Interviewer: How does a binder grip a patch of exposed hydrophobic side chains and strand backbone when both acidic and basic residues surround it? That is the problem at this site on the ATP synthase epsilon chain from Fusobacterium.

The target sequence is: MATSFMVKVVTPTKVVLEQEADFLLVRTTEGDMGILGNHFPLVAALADGQMKIRKDKREKFFRVEGGFIEISNNQVTILSNQAYPQEERVI

The starting nanobody is: QVQLVETGGGLVQPGGSLRLSCTASGFTFSDYAMNWVRQAPGKGLEWLSLIFPDEIDTSYADSVKGRFTISRDNAKNTLYLQMNSLQPDDTAVYFCARNKEGYYYASLRGIDHWGQGTQVTVSS

Predicted starting complex, target first:
């Protein structure tokens, strides 16, 4: 069973997303990074790319352009220059 | 003891296909992301692909995207790599590799255990 964690996506102007997830996939400058619950703390630079967030069977996709991802205390914060939704699906 | 054993390597002609398998033992396979990595003669290690424990989410290096497909069967403790459209530059030893628990970079940085490798040779 996936352990859930909180994800918050913030741009200079607004909070784009704040929800629980059981899986998050982002593109960092060093390659794709997958996040599950209770991930150890880290900070990484984001490349422009697609982000996938899943809770239960619902997946949401976002375009994320630059910024940083910070993980601590089973919470993920993405500080991005620009982020906007693309698609959703049920799997 | 963690063991990863690759099979399925061999000689193939350019344009051909091979399917590699990796059997895992000594750990709970379904808790770990798994990787394929290769090393061509005289070259460094090249990370190719990762598949997450969910059997769905994958990542690929640009060099193999579209030609190689990673998959896994958690019930059989087995990781797979389907390689299509093989060319001489794909000649290498191919390694099955386990990602660290709690560390999910799709890169060499995530790897804590390696198999012994299986040779793939693409040649007429």
């Amino acid at each position: 069973m996936a352990t859930s964690f909180m994800v918050k996506v913030v741009t200079p102007t607004k909070v784009v997303l704040e929800q629980e997830a059981d899986f998050l996939l982002v593109r960092t400058t060093e390659g794709d990074m997958g996040i599950l619950g209770n991930h150890f703390p880290l900070v990484a630079a984001l490349a422009d790319g697609q982000m996938k967030i899943r809770k239960d069977k619902r997946e949401k996709f976002f375009r994320v352009e630059g910024g940083f991802i910070e993980i601590s205390n089973n919470q993920v914060t993405i500080l991005s220059n620009q982020a906007y939704p693309q698609e959703e699906r049920v799997i | 003891q963690v063991q990863l054993v690759e099979t399925g390597g061999g000689l193939v002609q350019p344009g051909g296909s091979l399917r590699l398998s990796c059997t895992a033992s000594g750990f709970t396979f379904s808790d770990y992301a798994m990787n394929w990595v290769r090393q061509a003669p005289g070259k460094g290690l090249e990370w190719l692909s990762l598949i997450f424990p969910d059997e769905i989410d994958t990542s690929y290096a640009d060099s193999v995207k579209g030609r190689f497909t990673i998959s896994r069967d958690n019930a059989k403790n087995t990781l797979y790599l389907q390689m299509n459209s093989l060319q001489p530059d794909d000649t290498a030893v191919y390694f099955c590799a386990r990602n660290k628990e709690g560390y999910y970079y799709a890169s060499l940085r995530g790897i804590d255990h390696w198999g012994q490798g299986t040779q793939v040779t693409v040649s007429s």

Designer: The structures and the changes in binding are all predictions, and none is a measurement. Numbering runs sequentially along each chain, without an antibody scheme.

At the start, the binder's CDR3 loop pairs with target backbone, Tyr104 hydrogen bonding to target Gly34 and Ala106 to target Asp32. In CDR2, Phe52 covers target Phe23 and Leu25, while the binder's Asp54 and Asp57 form salt bridges nearby. Each candidate is built from and compared with the reference, the best design so far.

Interviewer: What comes of changing Phe52 to Tyr and Tyr105 to Ile?

Designer: Predicted binding is much stronger, and this becomes the reference. Tyr52 still lies against target Phe23, Leu25 and Gly34, and adds a hydrogen bond to that glycine's backbone. In CDR3, Ile105 keeps contact with target Met33 and exchanges target Thr28 for Glu30. Either replacement could account for the gain.

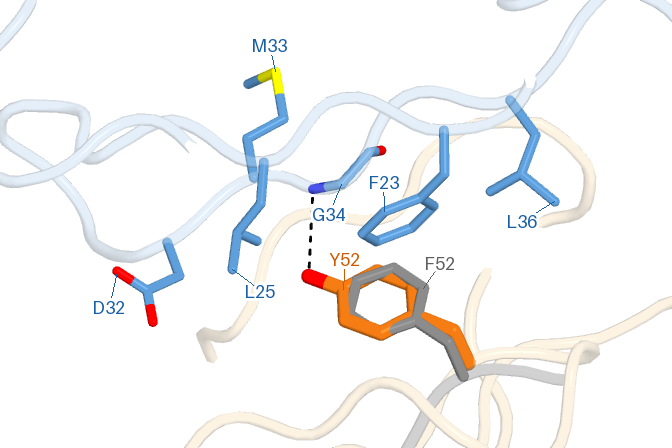
Phe52 to Tyr, with the old side chain gray, the new one orange, and target residues including Phe23, Leu25 and Gly34 blue. Dashes in these pictures mark polar contacts in a single prediction; the text follows the consensus of the predictions, so the two can differ.

Interviewer: And Tyr52 to Phe, Asp54 to Phe and Tyr104 to Phe together?

Designer: Predicted affinity is higher, so all three are carried forward. Position 54 gives up a salt bridge with target Arg54 to rest on target Phe23 and Leu36, plausibly covering more hydrophobic surface. Phe104 keeps the backbone bond and packing of its predecessor. Phe52 loses its hydrogen bond but reaches target Met33, and binder Tyr103 loses a contact with target Leu42. The individual contributions cannot be separated here.

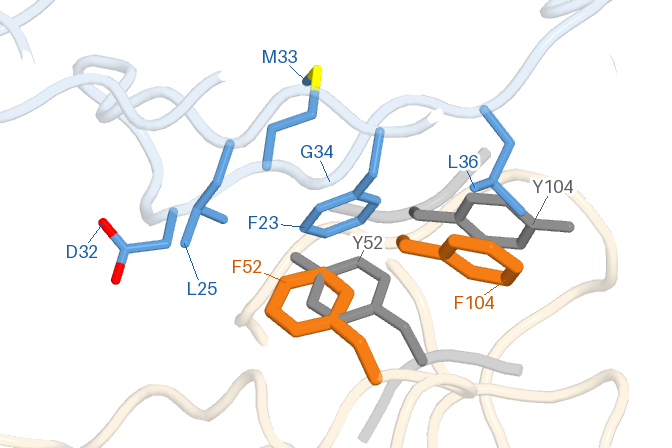
Tyr52 to Phe and Tyr104 to Phe, near target Phe23, Met33, Gly34 and Leu36.

Interviewer: How about Asp57 to Tyr, Ser59 to Asn and Ile105 to His?

Designer: That candidate is far inferior by the score. It has no reliable modelled placement, so only the old contacts guide us. Asp57 forms salt bridges with target Lys52 and Arg54, Ser59 hydrogen bonds to target Asp32, and Ile105 fits against target Glu30, Gly31 and Met33. Losing the charge or disturbing either fit could be responsible.

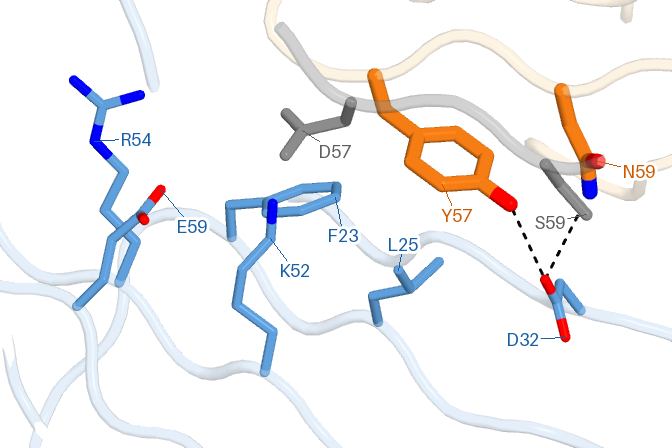
Asp57 to Tyr and Ser59 to Asn, with target Asp32, Lys52 and Arg54.

Interviewer: What happens with Phe52 to Ala and Ile56 to Lys, both in CDR2?

Designer: The pair is predicted to diminish binding greatly. Ala52 retains none of the ring's steady contacts. Ile56 only grazes the target, and Lys56 finds no lasting partner. CDR3 contacts also shift: Gly102 gains a backbone bond to target Leu36, Phe104 trades that leucine for target Phe23, and Ile105 loses target Gly31 and Met33. The missing ring is a likely cause, though the lysine may contribute.

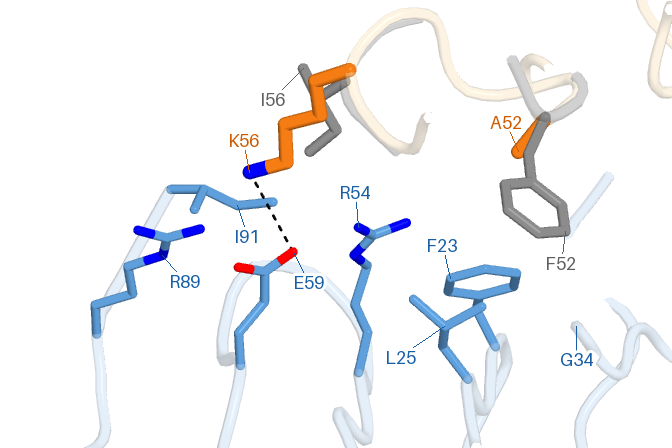
Phe52 to Ala and Ile56 to Lys, beside target Phe23, Leu25, Arg54 and Glu59.

Interviewer: Take Ile56 to Val, Asp57 to Pro and Ile105 to Phe.

Designer: Predicted affinity is much lower, and the binding geometry is uncertain. Proline cannot replace the salt bridges to target Lys52 and Arg54, and it constrains the loop's backbone. Phenylalanine may also be too bulky for the spot isoleucine fills beside target Met33, although the starting design accommodates a tyrosine there.

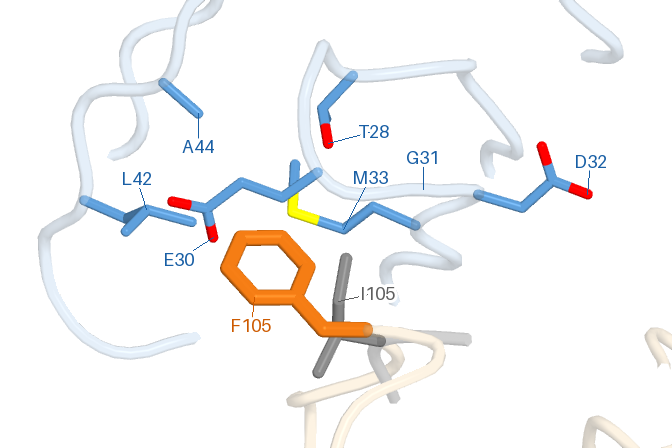
Ile105 to Phe, among target Glu30, Gly31 and Met33.

Interviewer: Within CDR3, what about Ala106 to Gly and Arg109 to Leu?

Designer: They are expected to hurt. Gly106 keeps the backbone hydrogen bond to target Asp32 but lacks the methyl group that rests against it. Leu109 still touches target Glu30, without arginine's salt bridge, and binder Ile105 loses target Met33. Backbone pairing apparently does not make up for the lost packing and charge.

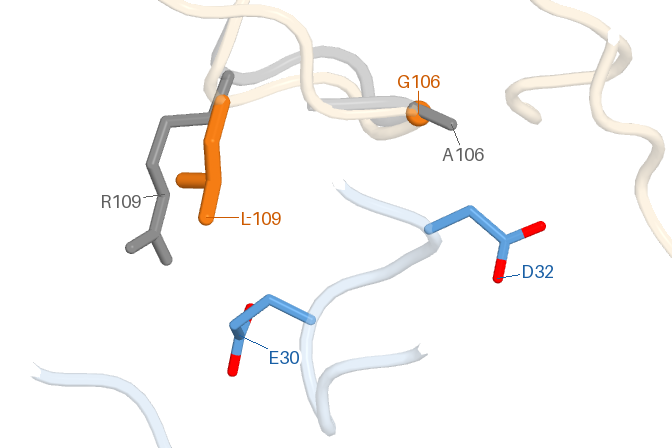
Ala106 to Gly and Arg109 to Leu, with target Glu30 and Asp32.

Interviewer: What does Ser107 to Asp do by itself?

Designer: Predicted binding is far weaker. In the reference, this CDR3 serine hydrogen bonds to target Glu30. Aspartate would put a negative charge beside that carboxylate and remove a hydrogen bond donor. Repulsion is a reasonable inference, though there is no dependable structure to confirm it.

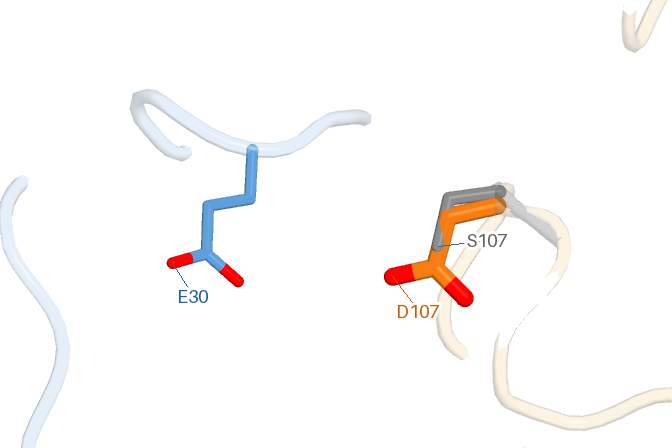
Ser107 to Asp, next to target Glu30.

Interviewer: Suppose the replacements are Asp57 to Pro, Ile105 to Val and Ser107 to Pro.

Designer: By the score, the result is greatly inferior, and its contacts cannot be assigned with confidence. The prolines remove both the charge facing target Lys52 and Arg54 and the hydroxyl facing target Glu30, while restricting two loops. Valine also offers less surface to target Met33. Any of these could matter.

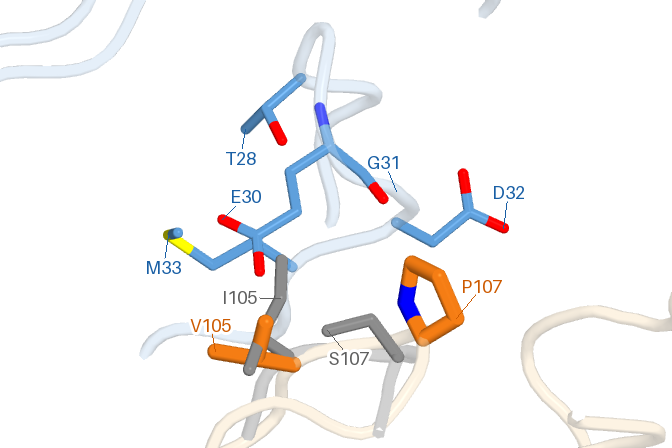
Ile105 to Val and Ser107 to Pro, overlaid on the reference pose near target Glu30 and Met33.

Interviewer: And Ile56 to Val and Asp57 to Pro, this time with Arg109 to Leu?

Designer: This set is expected to hurt badly, and no trustworthy pose emerges. It removes the charged partners of target Lys52 and Arg54 in CDR2 and of target Glu30 in CDR3. Every candidate so far that replaces binder Asp57 fares poorly, which suggests that its charge is useful, but each carries other replacements too.

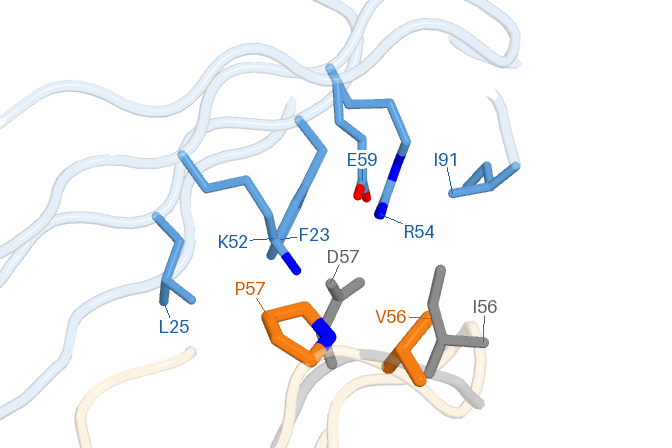
Asp57 to Pro and Ile56 to Val, overlaid on the reference pose near target Phe23, Lys52 and Arg54.

Interviewer: What is predicted for Ile56 to Trp and Gly102 to Trp?

Designer: Predicted affinity is lower. In CDR3, Trp102 preserves the backbone hydrogen bond to target His39 and adds contact with target Phe40, while Trp56 makes no persistent contact. These contacts do not readily explain the decline.

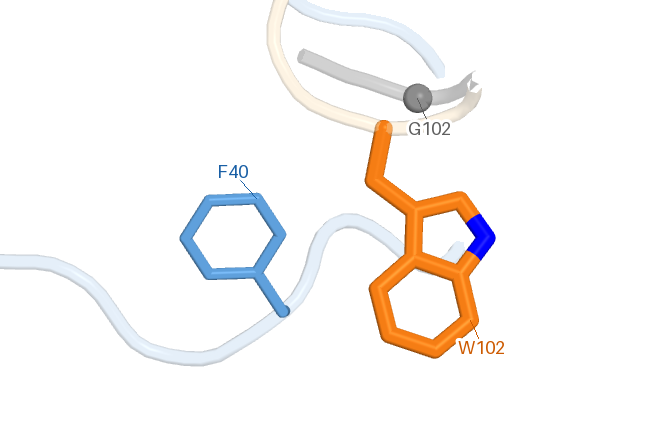
Gly102 to Trp, beside target Phe40.

Interviewer: Consider Phe54 to Glu, Tyr103 to Phe and Ile105 to Asp.

Designer: Together they are predicted to diminish binding sharply, leaving the complex poorly defined. Phe54 lies on target Phe23 and Leu36, and Ile105 on target Met33 beside Glu30. Carboxylates are costly to bury on such surfaces, and Asp105 could also repel that glutamate. Phe103 retains the ring that meets target Phe40, so it seems the mildest change, though it is not tested alone.

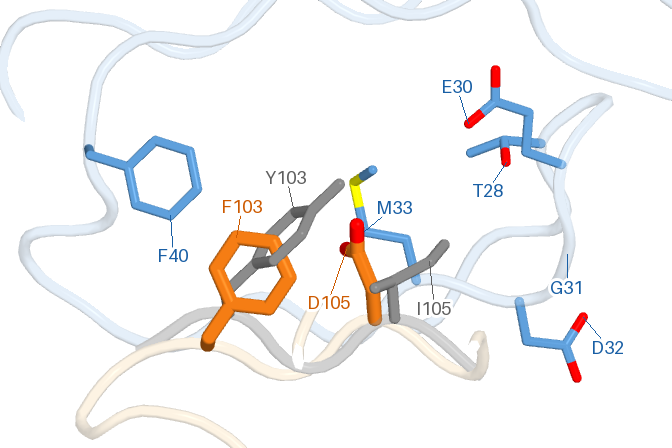
Ile105 to Asp and Tyr103 to Phe, with target Glu30, Met33 and Phe40.

Interviewer: How does Ser59 to Tyr fare alone?

Designer: Predicted binding is much weaker. This small CDR2 serine sits against target Asp32 and hydrogen bonds to it. Tyrosine also has a hydroxyl, but holds it much farther out on a rigid ring. Crowding is plausible, although the new side chain cannot be placed reliably.

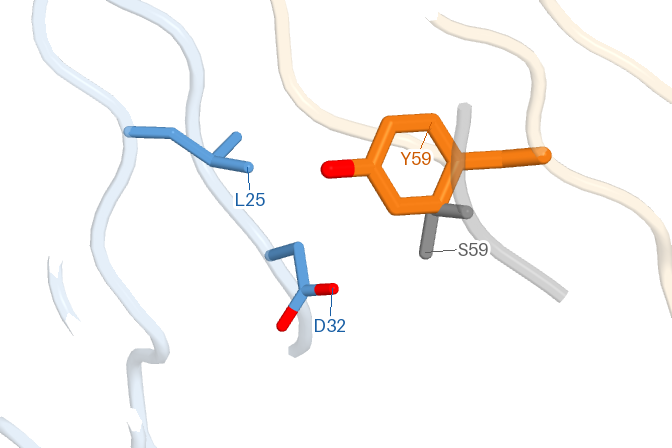
Ser59 to Tyr, near target Leu25 and Asp32.

Interviewer: And Ser59 to His?

Designer: It too is far inferior by the score, with no settled binding mode. Histidine can donate a hydrogen bond, yet that does not seem to be enough. Both replacements suggest that the space beside target Asp32 suits a short side chain.

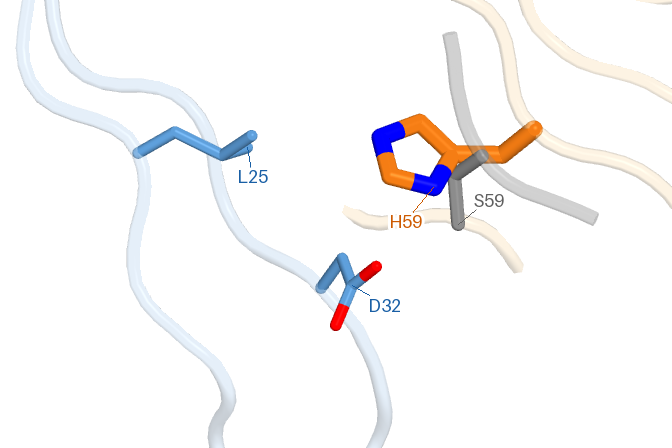
Ser59 to His, near target Leu25 and Asp32.

Interviewer: What about Ile56 to Thr, Phe104 to Tyr and Arg109 to Leu?

Designer: Predicted affinity is far lower. Thr56 stays at the fringe, and Tyr104 makes the same contacts with target Gly34 and Leu36 as phenylalanine. The clearest loss is Arg109's salt bridge to target Glu30. That points toward the charge, but the contacts alone do not explain so large a drop.

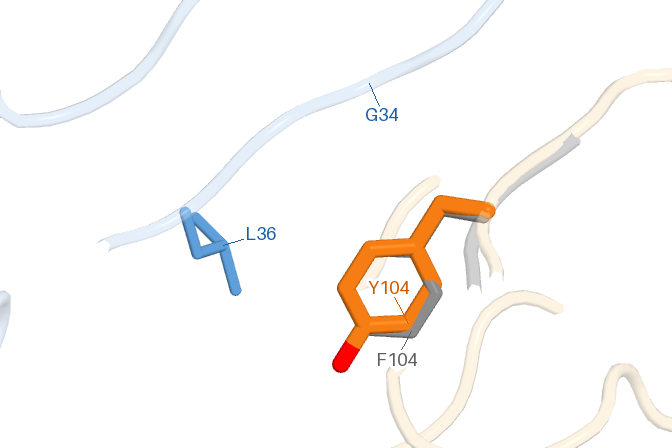
Phe104 to Tyr, with target Gly34 and Leu36.

Interviewer: What follows from Phe52 to Ile, Phe104 to Gly and Arg109 to Tyr?

Designer: They are expected to hurt severely, and the modelled arrangement is unreliable. The binder gives up one ring over target Phe23 and Leu25, another over target Gly34 and Leu36, and the charge facing target Glu30. Glycine could still make a backbone bond, but has no side chain to pack and may loosen the loop.

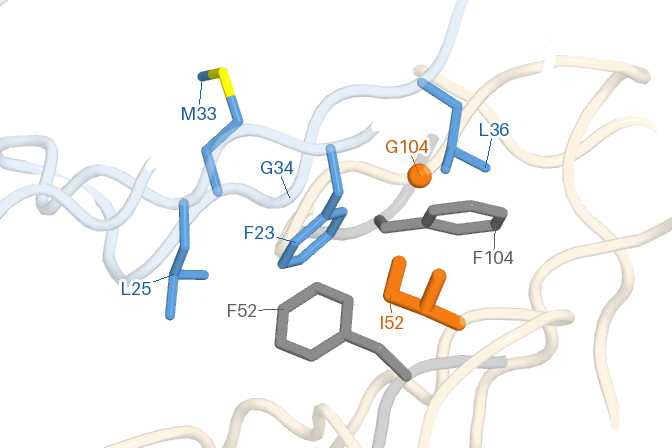
Phe52 to Ile and Phe104 to Gly, among target Phe23, Leu25, Gly34 and Leu36.

Interviewer: And Phe52 to Tyr on its own?

Designer: It is predicted to boost binding, and it becomes the reference. Tyr52 covers target Phe23, Leu25 and Gly34 and no longer touches target Met33. The hydrogen bond seen earlier does not appear, so the contacts leave the gain unexplained. The result does suggest that the earlier candidate with three new phenylalanines owes its advantage to position 54, position 104 or both.

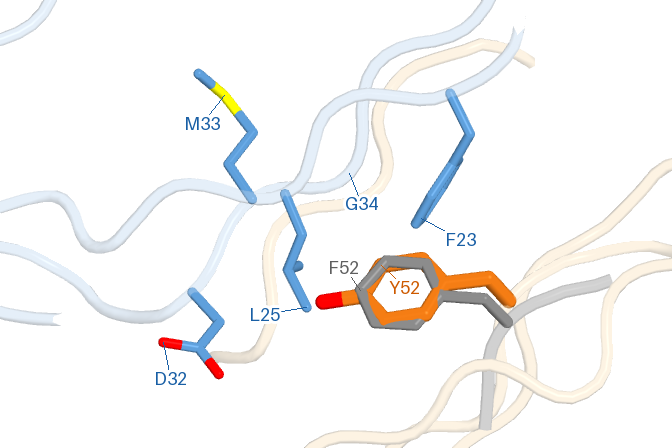
Phe52 to Tyr, beside target Phe23, Leu25, Met33 and Gly34.

Interviewer: Which design is best overall?

Designer: That last one, whose predicted binding is much stronger than the starting nanobody's and whose interface is confidently modelled. It carries Phe52 to Tyr, Asp54 to Phe, Tyr104 to Phe and Tyr105 to Ile.

Its sequence is: QVQLVETGGGLVQPGGSLRLSCTASGFTFSDYAMNWVRQAPGKGLEWLSLIYPFEIDTSYADSVKGRFTISRDNAKNTLYLQMNSLQPDDTAVYFCARNKEGYFIASLRGIDHWGQGTQVTVSS

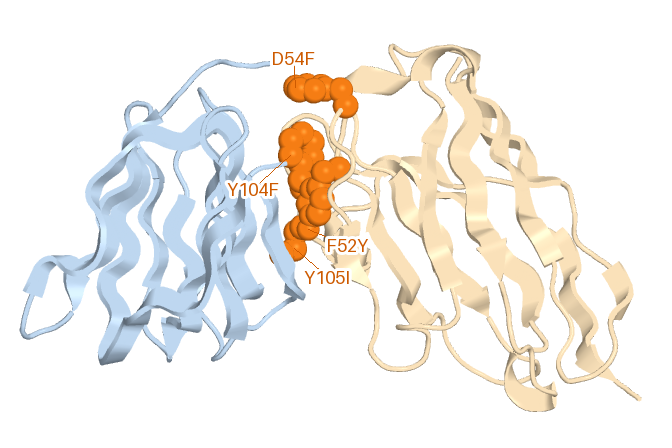
The whole final complex, with the target pale blue, the binder pale orange and side chains that differ from the start as orange spheres.

Interviewer: So what does this target want from a binder?

Designer: The predictions favor hydrophobic cover around paired backbone. Tyr52 lies over target Phe23 and Leu25, Phe54 and Phe104 meet target Leu36, Tyr103 meets target Phe40, and Ile105 fits against target Met33. Binder positions 104 and 106 supply backbone bonds to target Gly34 and Asp32. Of the retained replacements, only Tyr52 has support in isolation.

Around that core, they favor keeping an acid at 57 for target Lys52 and Arg54, an arginine at 109 for target Glu30, and a small hydrogen bond donor at 59 for target Asp32. The clearest things to avoid are rings at 59 and an acid at 107. Combined replacements also argue against stripping the rings from 52 and 104, putting acids at 54 and 105, or introducing prolines at 57 and 107.